# Designing a minibinder against bis(5'-nucleosyl)-tetraphosphatase

The target is bis(5'-nucleosyl)-tetraphosphatase [asymmetrical], from Bilateria.

Target sequence: MAVRACGLIVFRLLANCVPPKDNIEYLLLQTSYGKHHWTPPKGHVDPGEDDLTTALRETQEEAGLTAEHLRVIDGFVQQLRYEVQGKPKEVLYWLAELRDPETELTLSDEHQDYRWARLEDACSLAQYKDMQDTLRAAHQYLETWKHKQ

Starting binder: MDEREYEEYEEPFSLLRKIIKYFKRKGGVTRKELEEAKEEIKKFIYENYEIELAKKLEKEIFEMLEKVIKKRKGFKLQ

Backbone model:
């Protein structure tokens, strides 16, 4: 079946990094089913729910991070399109900062582990080129964004 | 575009999660409601997936559903 899913690329900024330009880590969750793949939090749009609300709700459900823990970054949305069993699927990702980088996650039963990873490790965990391209686009956007803060 | 094997699990698990949320909101599940939910999930799986994958999906999803019901205080089998 064709589906639309929405998720958040959640990042945190490490304090006191040397050099300071390599201070961004990304949240990836490991599924507890199948081959235990790693993705950012995401899930299917509920009837009548807008896309950003979906992304925030799924992040809360899967990782225990509420809208108060997060700062959605204006100006970034990435769309991925691919096939699952020959059927089209669409995923939209927003970008959000974890305000307190030491906030602990509470995983749902659908995930068995999580990891905060720098860009190259995050791309290695994610595996698929379109997700890797999305993470690199987020990173490039954040390099500009964080210098204007 | 790339075919994503692990994504085969996401649609059936999304259905499972919605059913679990419904049972939590109600404060529990009767045996009849549980069997109806299992039949709904099974029907969705076998209608949308090839038989060998459908068997595997059914097994993993029903195992997770039973685990959730067994250990969560918000679920009461009536």
């Amino acid at each position: 079946m064709a589906v639309r899913a929405c998720g958040l690329i959640v990042f945190r900024l490490l304090a006191n990094c040397v050099p300071p330009k390599d201070n961004i880590e990304y949240l990836l969750l490991q599924t507890s089913y199948g081959k235990h793949h790693w993705t950012p939090p995401k899930g299917h749009v509920d009837p009548g729910e807008d896309d950003l609300t979906t992304a925030l709700r799924e992040t809360q459900e899967e990782a225990g991070l509420t809208a108060e823990h997060l700062r959605v970054i204006d100006g970034f949305v990435q769309q991925l399109r691919y096939e699952v069993q020959g059927k089209p699927k669409e995923v939209l990702y927003w970008l959000a900062e974890l305000r307190d980088p030491e906030t602990e996650l509470t995983l749902s039963d659908e995930h068995q582990d999580y990891r905060w990873a720098r860009l190259e490790d995050a791309c290695s965990l994610a595996q698929y080129k379109d997700m890797q391209d999305t993470l690199r686009a987020a990173h490039q956007y954040l390099e500009t964004w964080k210098h204007k803060q | 575009m790339d075919e994503r094997e692990y994504e085969e699990y996401e649609e059936p698990f999304s259905l499972l999660r919605k059913i679990i949320k419904y049972f939590k909101r109600k404060g529990g599940v009767t045996r009849k409601e549980l069997e109806e939910a299992k039949e709904e999930i099974k029907k969705f799986i076998y209608e949308n997936y090839e038989i060998e994958l459908a068997k595997k999906l059914e097994k993993e999803i029903f195992e997770m559903l039973e685990k959730v019901i067994k250990k969560r205080k918000g679920f009461k089998l009536q």

All structures and outcomes here come from comparing computed models, and none has been measured.

## Mutant 1: Y49R

It is Y49R under evaluation, and the resulting binder is predicted to hold the target more tightly than the starting design. The tyrosine, in a binder loop, rests against target Q85, which the arginine only grazes. Binder E5 also loses its salt bridge to target K35, and binder V68 leaves target D109. These contacts do not explain the gain, but R49 is carried forward.

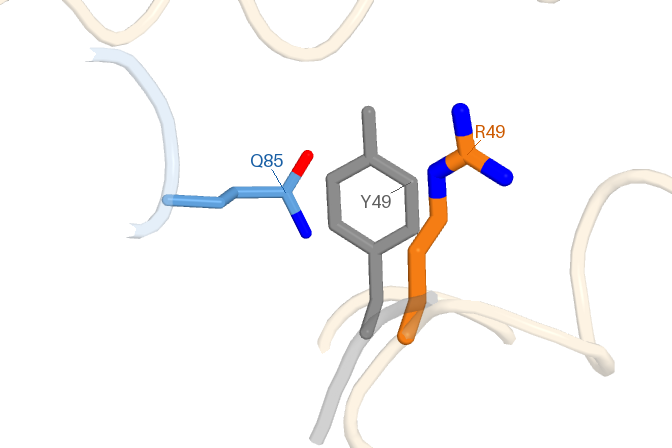
Y49R beside target Q85, with the old side chain in gray, the new one in orange and target residues in blue. The close-ups each come from a single predicted structure, whose polar contacts are dashed; the discussion ignores those that don't recur across predictions.

## Mutant 2: Y6A

Checked in silico, Y6A looks like a downgrade. In the binder's N-terminal loop, Y6 lies against target H37, T39 and Y128, whereas alanine reaches only H37. Binder E7 also stops packing against target K89. Removing the ring probably leaves this patch poorly filled, and the change is dropped.

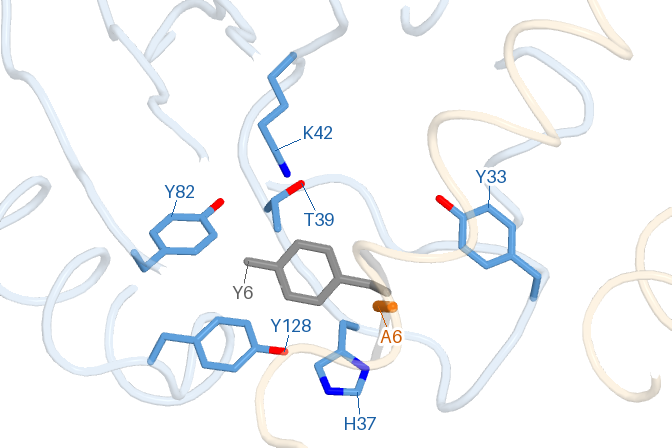
Y6A with target Y33, H37, T39, K42, Y82 and Y128.

## Mutant 3: Y6A and I41L

The Y6A/I41L variant is predicted to bind more weakly than the running best. Alanine again keeps H37 and gives up target T39 and Y128. Position 41, in the binder's second helix, has no lasting contact with either side chain. Binder E8 picks up target V84, but the missing ring likely still dominates, so neither change stays.

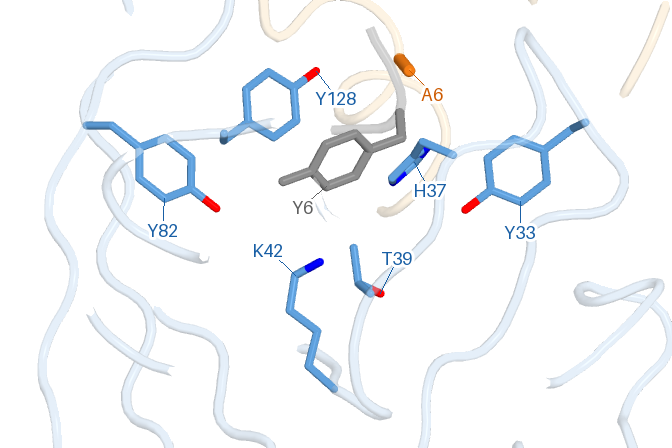
Y6A amid target Y33, H37, T39, K42, Y82 and Y128.

## Mutant 4: E10I

With E10I, the modelled binder is looser than the running best. From the binder's first helix, E10 forms salt bridges with target K42 and K89. Isoleucine leans on target H44 instead and cannot pair with the lysines. Small contacts come and go elsewhere, but the lost charge is the likeliest cause, and E10 stays.

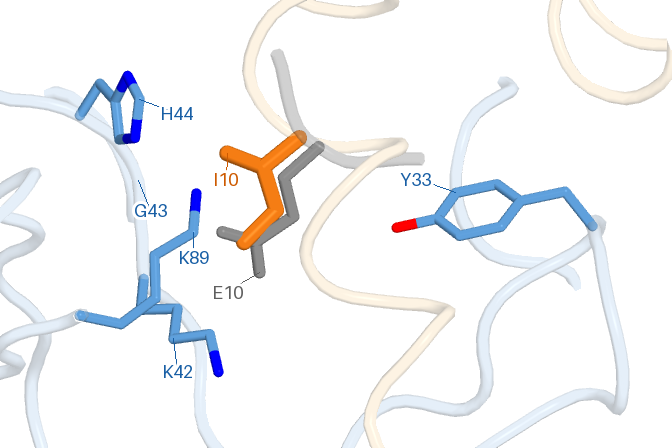
E10I with target Y33, K42, G43, H44 and K89.

## Mutant 5: E11Y

In silico, E11Y looks like a wash. Glutamate and tyrosine at this first-helix position both sit against target H44, so the ring seems to offer nothing extra. Binder D2 gains a contact with target Y128, yet the running best stands.

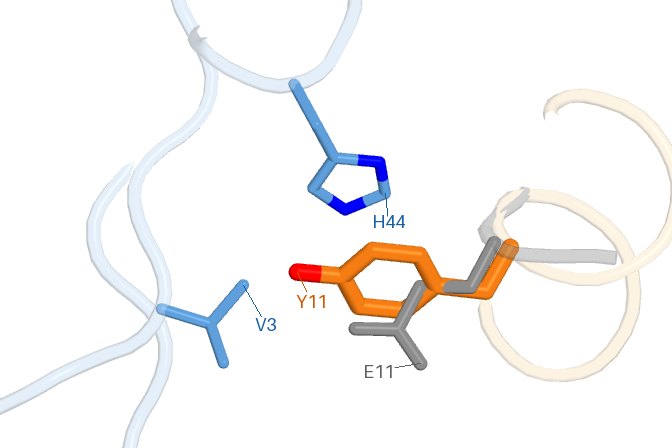
E11Y near target V3 and H44.

## Mutant 6: D2E, E3T and Y6A

The D2E/E3T/Y6A variant is expected to bind more strongly than the running best. Where D2 only brushed target Y128, E2 makes a backbone-to-backbone hydrogen bond with target E83, despite lying near the like-charged target D130. Binder M1 settles against target R81, Y82 and E83. T3 loses the backbone hydrogen bond that E3 made to Y128, while A6 gains one and packs against H37 and Y128.

Since Y6A alone was unfavorable, I infer that its neighbors let the loop reseat, with main-chain bonds making up for the ring. No single change can take the credit, and all three are carried forward.

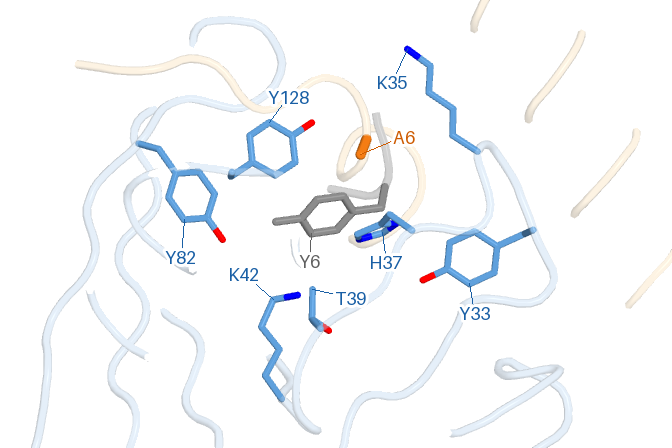
Y6A with target Y33, K35, H37, T39, K42, Y82 and Y128.

## Mutant 7: A6G, E10K and E11L

Here we test A6G, E10K and E11L, and the predicted binding is weaker than the running best's. Glycine loses alanine's packing and its bond to target Y128. K10 abandons the salt bridges to target K42 and K89 for new ones with target E62 and E110. L11 touches target H44 but loses the salt bridge that E11 now makes with target K87.

The charge reversal plausibly hurts, as removing that acid did in mutant 4, though the three effects cannot be separated. None is kept.

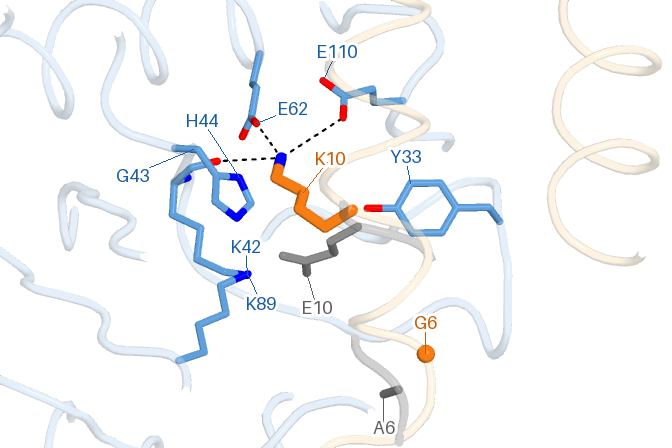
E10K and A6G with target Y33, K42, G43, H44, E62, K89 and E110.

## Mutant 8: M1Q, R4Y and E7D

Modelled together, M1Q, R4Y and E7D look like a severe downgrade. Q1 gives up methionine's packing along the target's R81–E83 strand. Y4 keeps target Y82 but loses arginine's salt bridge to D130, backbone pairing with E83 and contact with Y128. The shorter D7 still holds target K42 and Y82 but no longer reaches H37, V84 or K89.

Backbone bonds from binder E2 and A6 vanish too, suggesting that the whole loop loosens. The set is discarded.

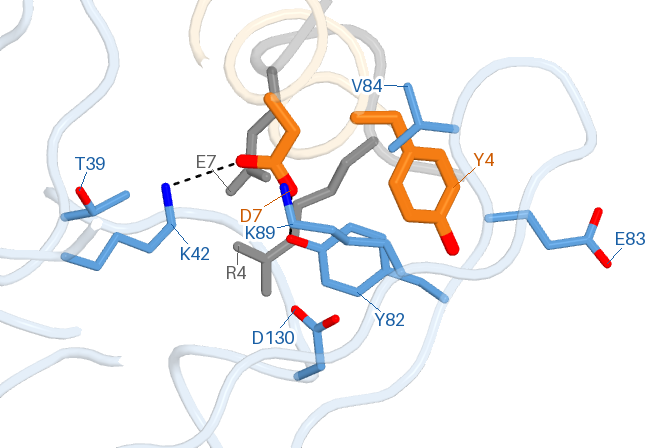
E7D and R4Y with target T39, K42, Y82, E83, V84, K89 and D130.

## Mutant 9: E2S and F13P

The E2S/F13P variant is predicted to bind far more weakly than the running best. Beforehand, E2 pairs with the backbone of target E83, and F13 rests on target Y33. Afterwards there is no reliable placement of the binder from which to read contacts. Proline lacks an amide hydrogen and could disrupt the first helix, but serine may contribute too. Both are dropped.

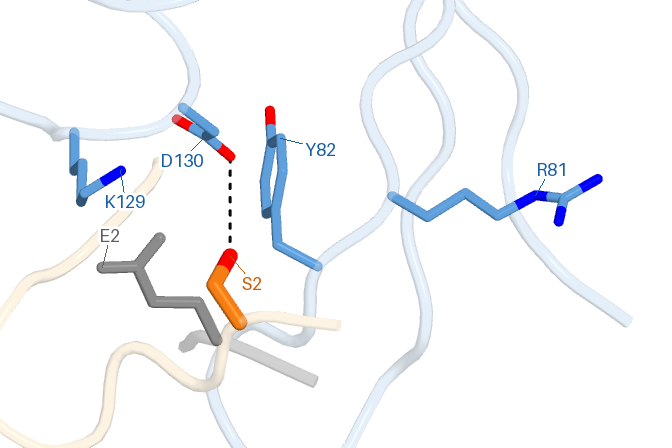
E2S with target R81, Y82, K129 and D130.

## Mutant 10: M1Q and L57I

It is M1Q with L57I this time, and the predicted binder is tighter than the running best. Glutamine trades methionine's packing on target R81, Y82 and E83 for a glancing touch of E83. Position 57, in the third helix, makes no steady contact before or after, so the contacts leave the gain unexplained.

Both changes are carried forward. Because Q1 is tolerated here, R4Y and E7D become the likelier culprits in mutant 8.

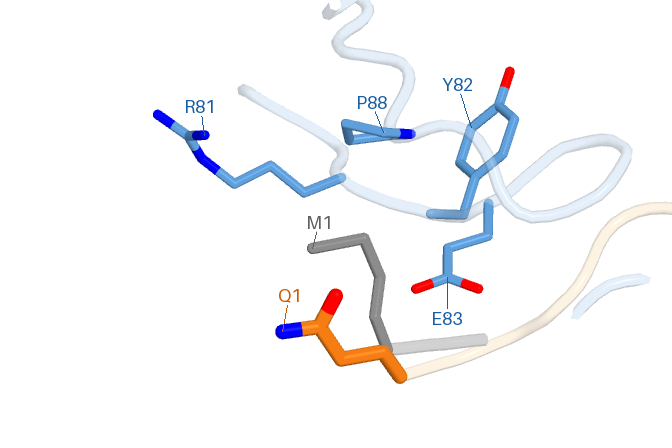
M1Q with target R81, Y82, E83 and P88.

## Mutant 11: E10D and S14Y

Checked in silico, E10D with S14Y looks like a step down. D10 keeps the salt bridges to target K42 and K89, while its hydrogen bond moves from target H37 to Y33. In the first helix, S14 hydrogen-bonds to target H44; tyrosine still packs there but bonds to target D46 instead. The ring may suit this spot less well than a small hydroxyl, and neither change is kept.

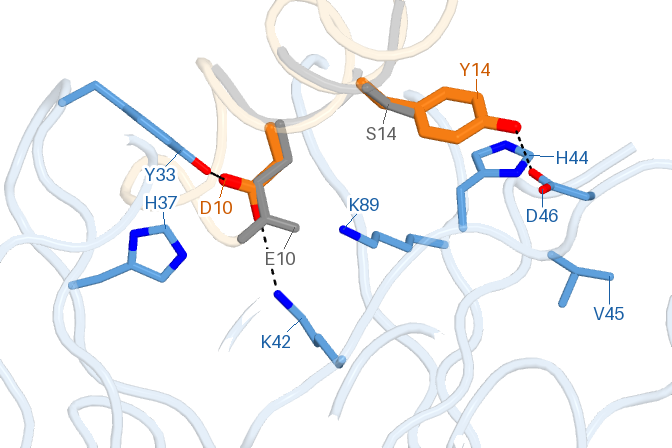
E10D and S14Y with target Y33, H37, K42, H44, V45, D46 and K89.

## Mutant 12: R72H

The R72H variant is expected to bind on par with the running best. Neither side chain in this C-terminal loop engages the target steadily, which fits the indifference. Binder A6 loses a backbone hydrogen bond to target H37 at no evident cost, and R72 stays.

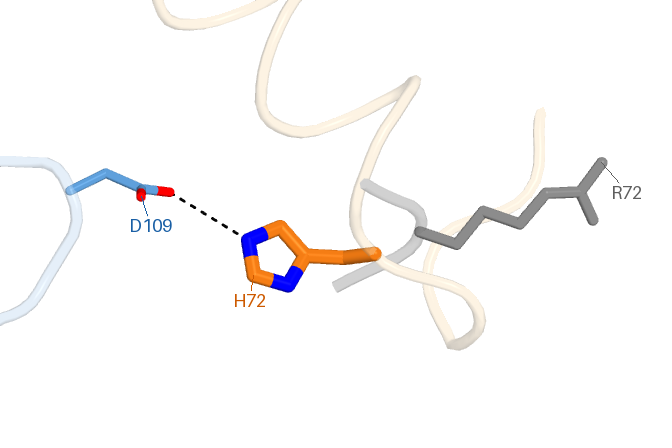
R72H near target D109.

## Mutant 13: E10D

Now E10D is evaluated alone, and the modelled binder is about as tight as the running best. Aspartate preserves glutamate's links to target K42, K89 and H37 and adds a hydrogen bond to Y33. Charge therefore seems to matter more than length here, which points to S14Y as the liability in mutant 11. E10 is retained.

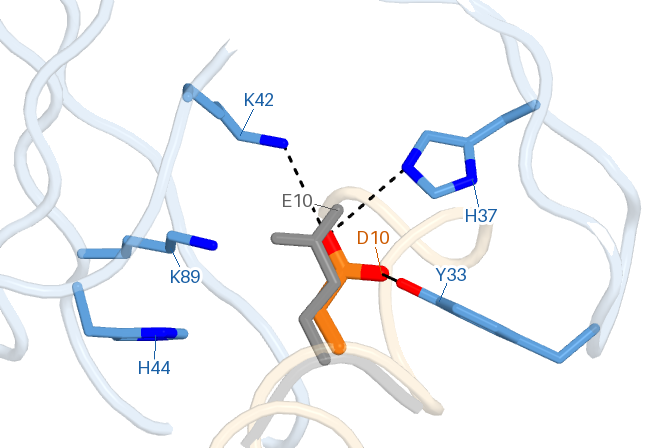
E10D with target Y33, H37, K42, H44 and K89.

## Mutant 14: E10D and R72H

Computationally, E10D with R72H makes no real difference. D10 bonds to target Y33 and H37 and keeps the K42 salt bridge, though not the one to K89. H72 just skims target D109. The two changes are as neutral together as apart, and the running best stands.

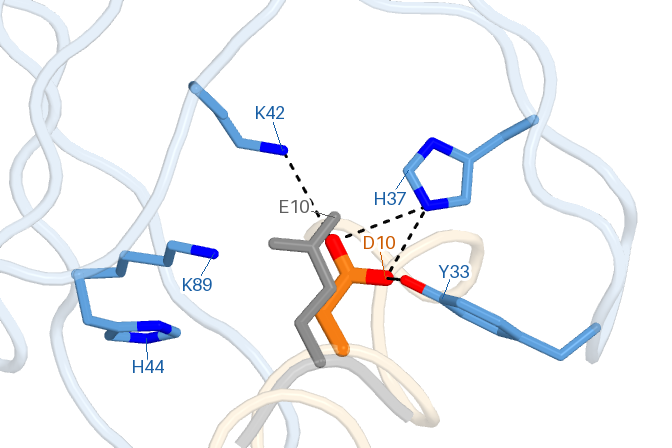
E10D among target Y33, H37, K42, H44 and K89.

## Mutant 15: E2Q and F13W

The E2Q/F13W variant is expected to bind much more weakly than the running best. Q2 keeps the backbone pairing with target E83 and sheds the like-charge approach to D130, but stops packing on Y128. Binder A6 loses its bond to Y128 as well. W13 retains target Y33 and extends to E110.

A weakened hold on Y128 or an oversized ring could be responsible, though these modest shifts hardly account for so large a drop. Both changes are discarded.

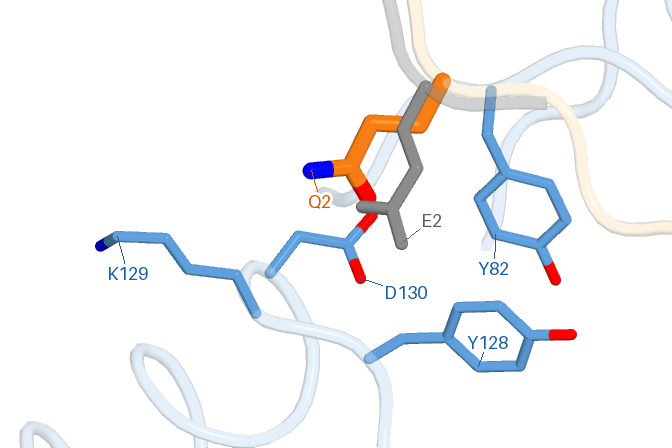
E2Q with target Y82, Y128, K129 and D130.

## Mutant 16: E10D, I41L and I61A

With E10D, I41L and I61A, the predicted affinity roughly matches the running best's. D10 again pairs with target K42 and K89, exchanging the H37 hydrogen bond for one to Y33. Binder positions 41 and 61, in the second and third helices, stay off the interface throughout. Preserved charge pairing probably explains the tie, and nothing is adopted.

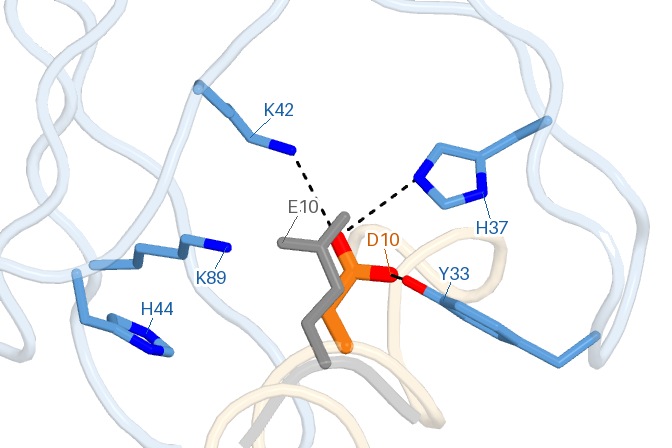
E10D beside target Y33, H37, K42, H44 and K89.

## What the target wants

The overall best is mutant 10, carrying M1Q, D2E, E3T, Y6A, Y49R and L57I. It is predicted to bind far better than the start, with a confidently modelled interface.

Final binder: QETREAEEYEEPFSLLRKIIKYFKRKGGVTRKELEEAKEEIKKFIYENREIELAKKIEKEIFEMLEKVIKKRKGFKLQ

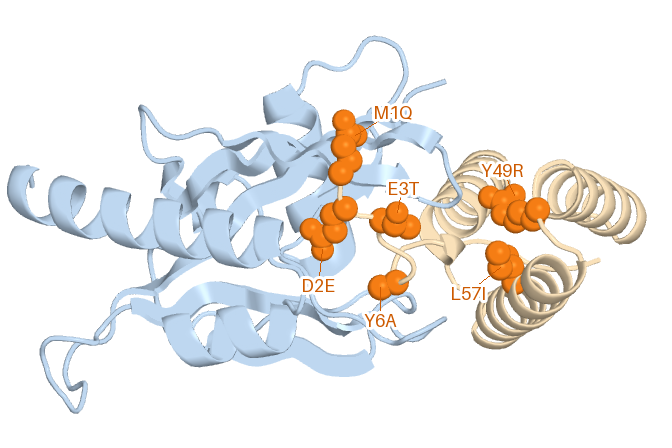
The final complex, with the target in pale blue, the binder in pale orange and side chains that differ from the start as orange spheres.

The predictions favor an interface carried by the binder's N-terminal loop and first helix. Binder E2 and R4 pair with the backbone of target E83, and R4 adds a salt bridge to target D130. Alanine serves at position 6 alongside E2 and T3; with the original neighbors, tyrosine does better. Target K42 and K89 call for acids, with glutamate at binder position 7 and either glutamate or aspartate at 10.

Further along, the models favor keeping F13 against target Y33 and a small hydroxyl at 14 against target H44. Binder R17 pairs with target E58, E61, E62 and E110, although it was never varied. Arginine is preferred to tyrosine at 49, beside target Q85, while binder positions 41, 61 and 72 look tolerant of the changes tried.

The predictions argue against a hydrophobic or basic residue at 10 and a bulky one at 14. The steepest losses come from changing R4 with E7, or E2 with F13, so both pairs are best left intact, even though the blame within each is unresolved.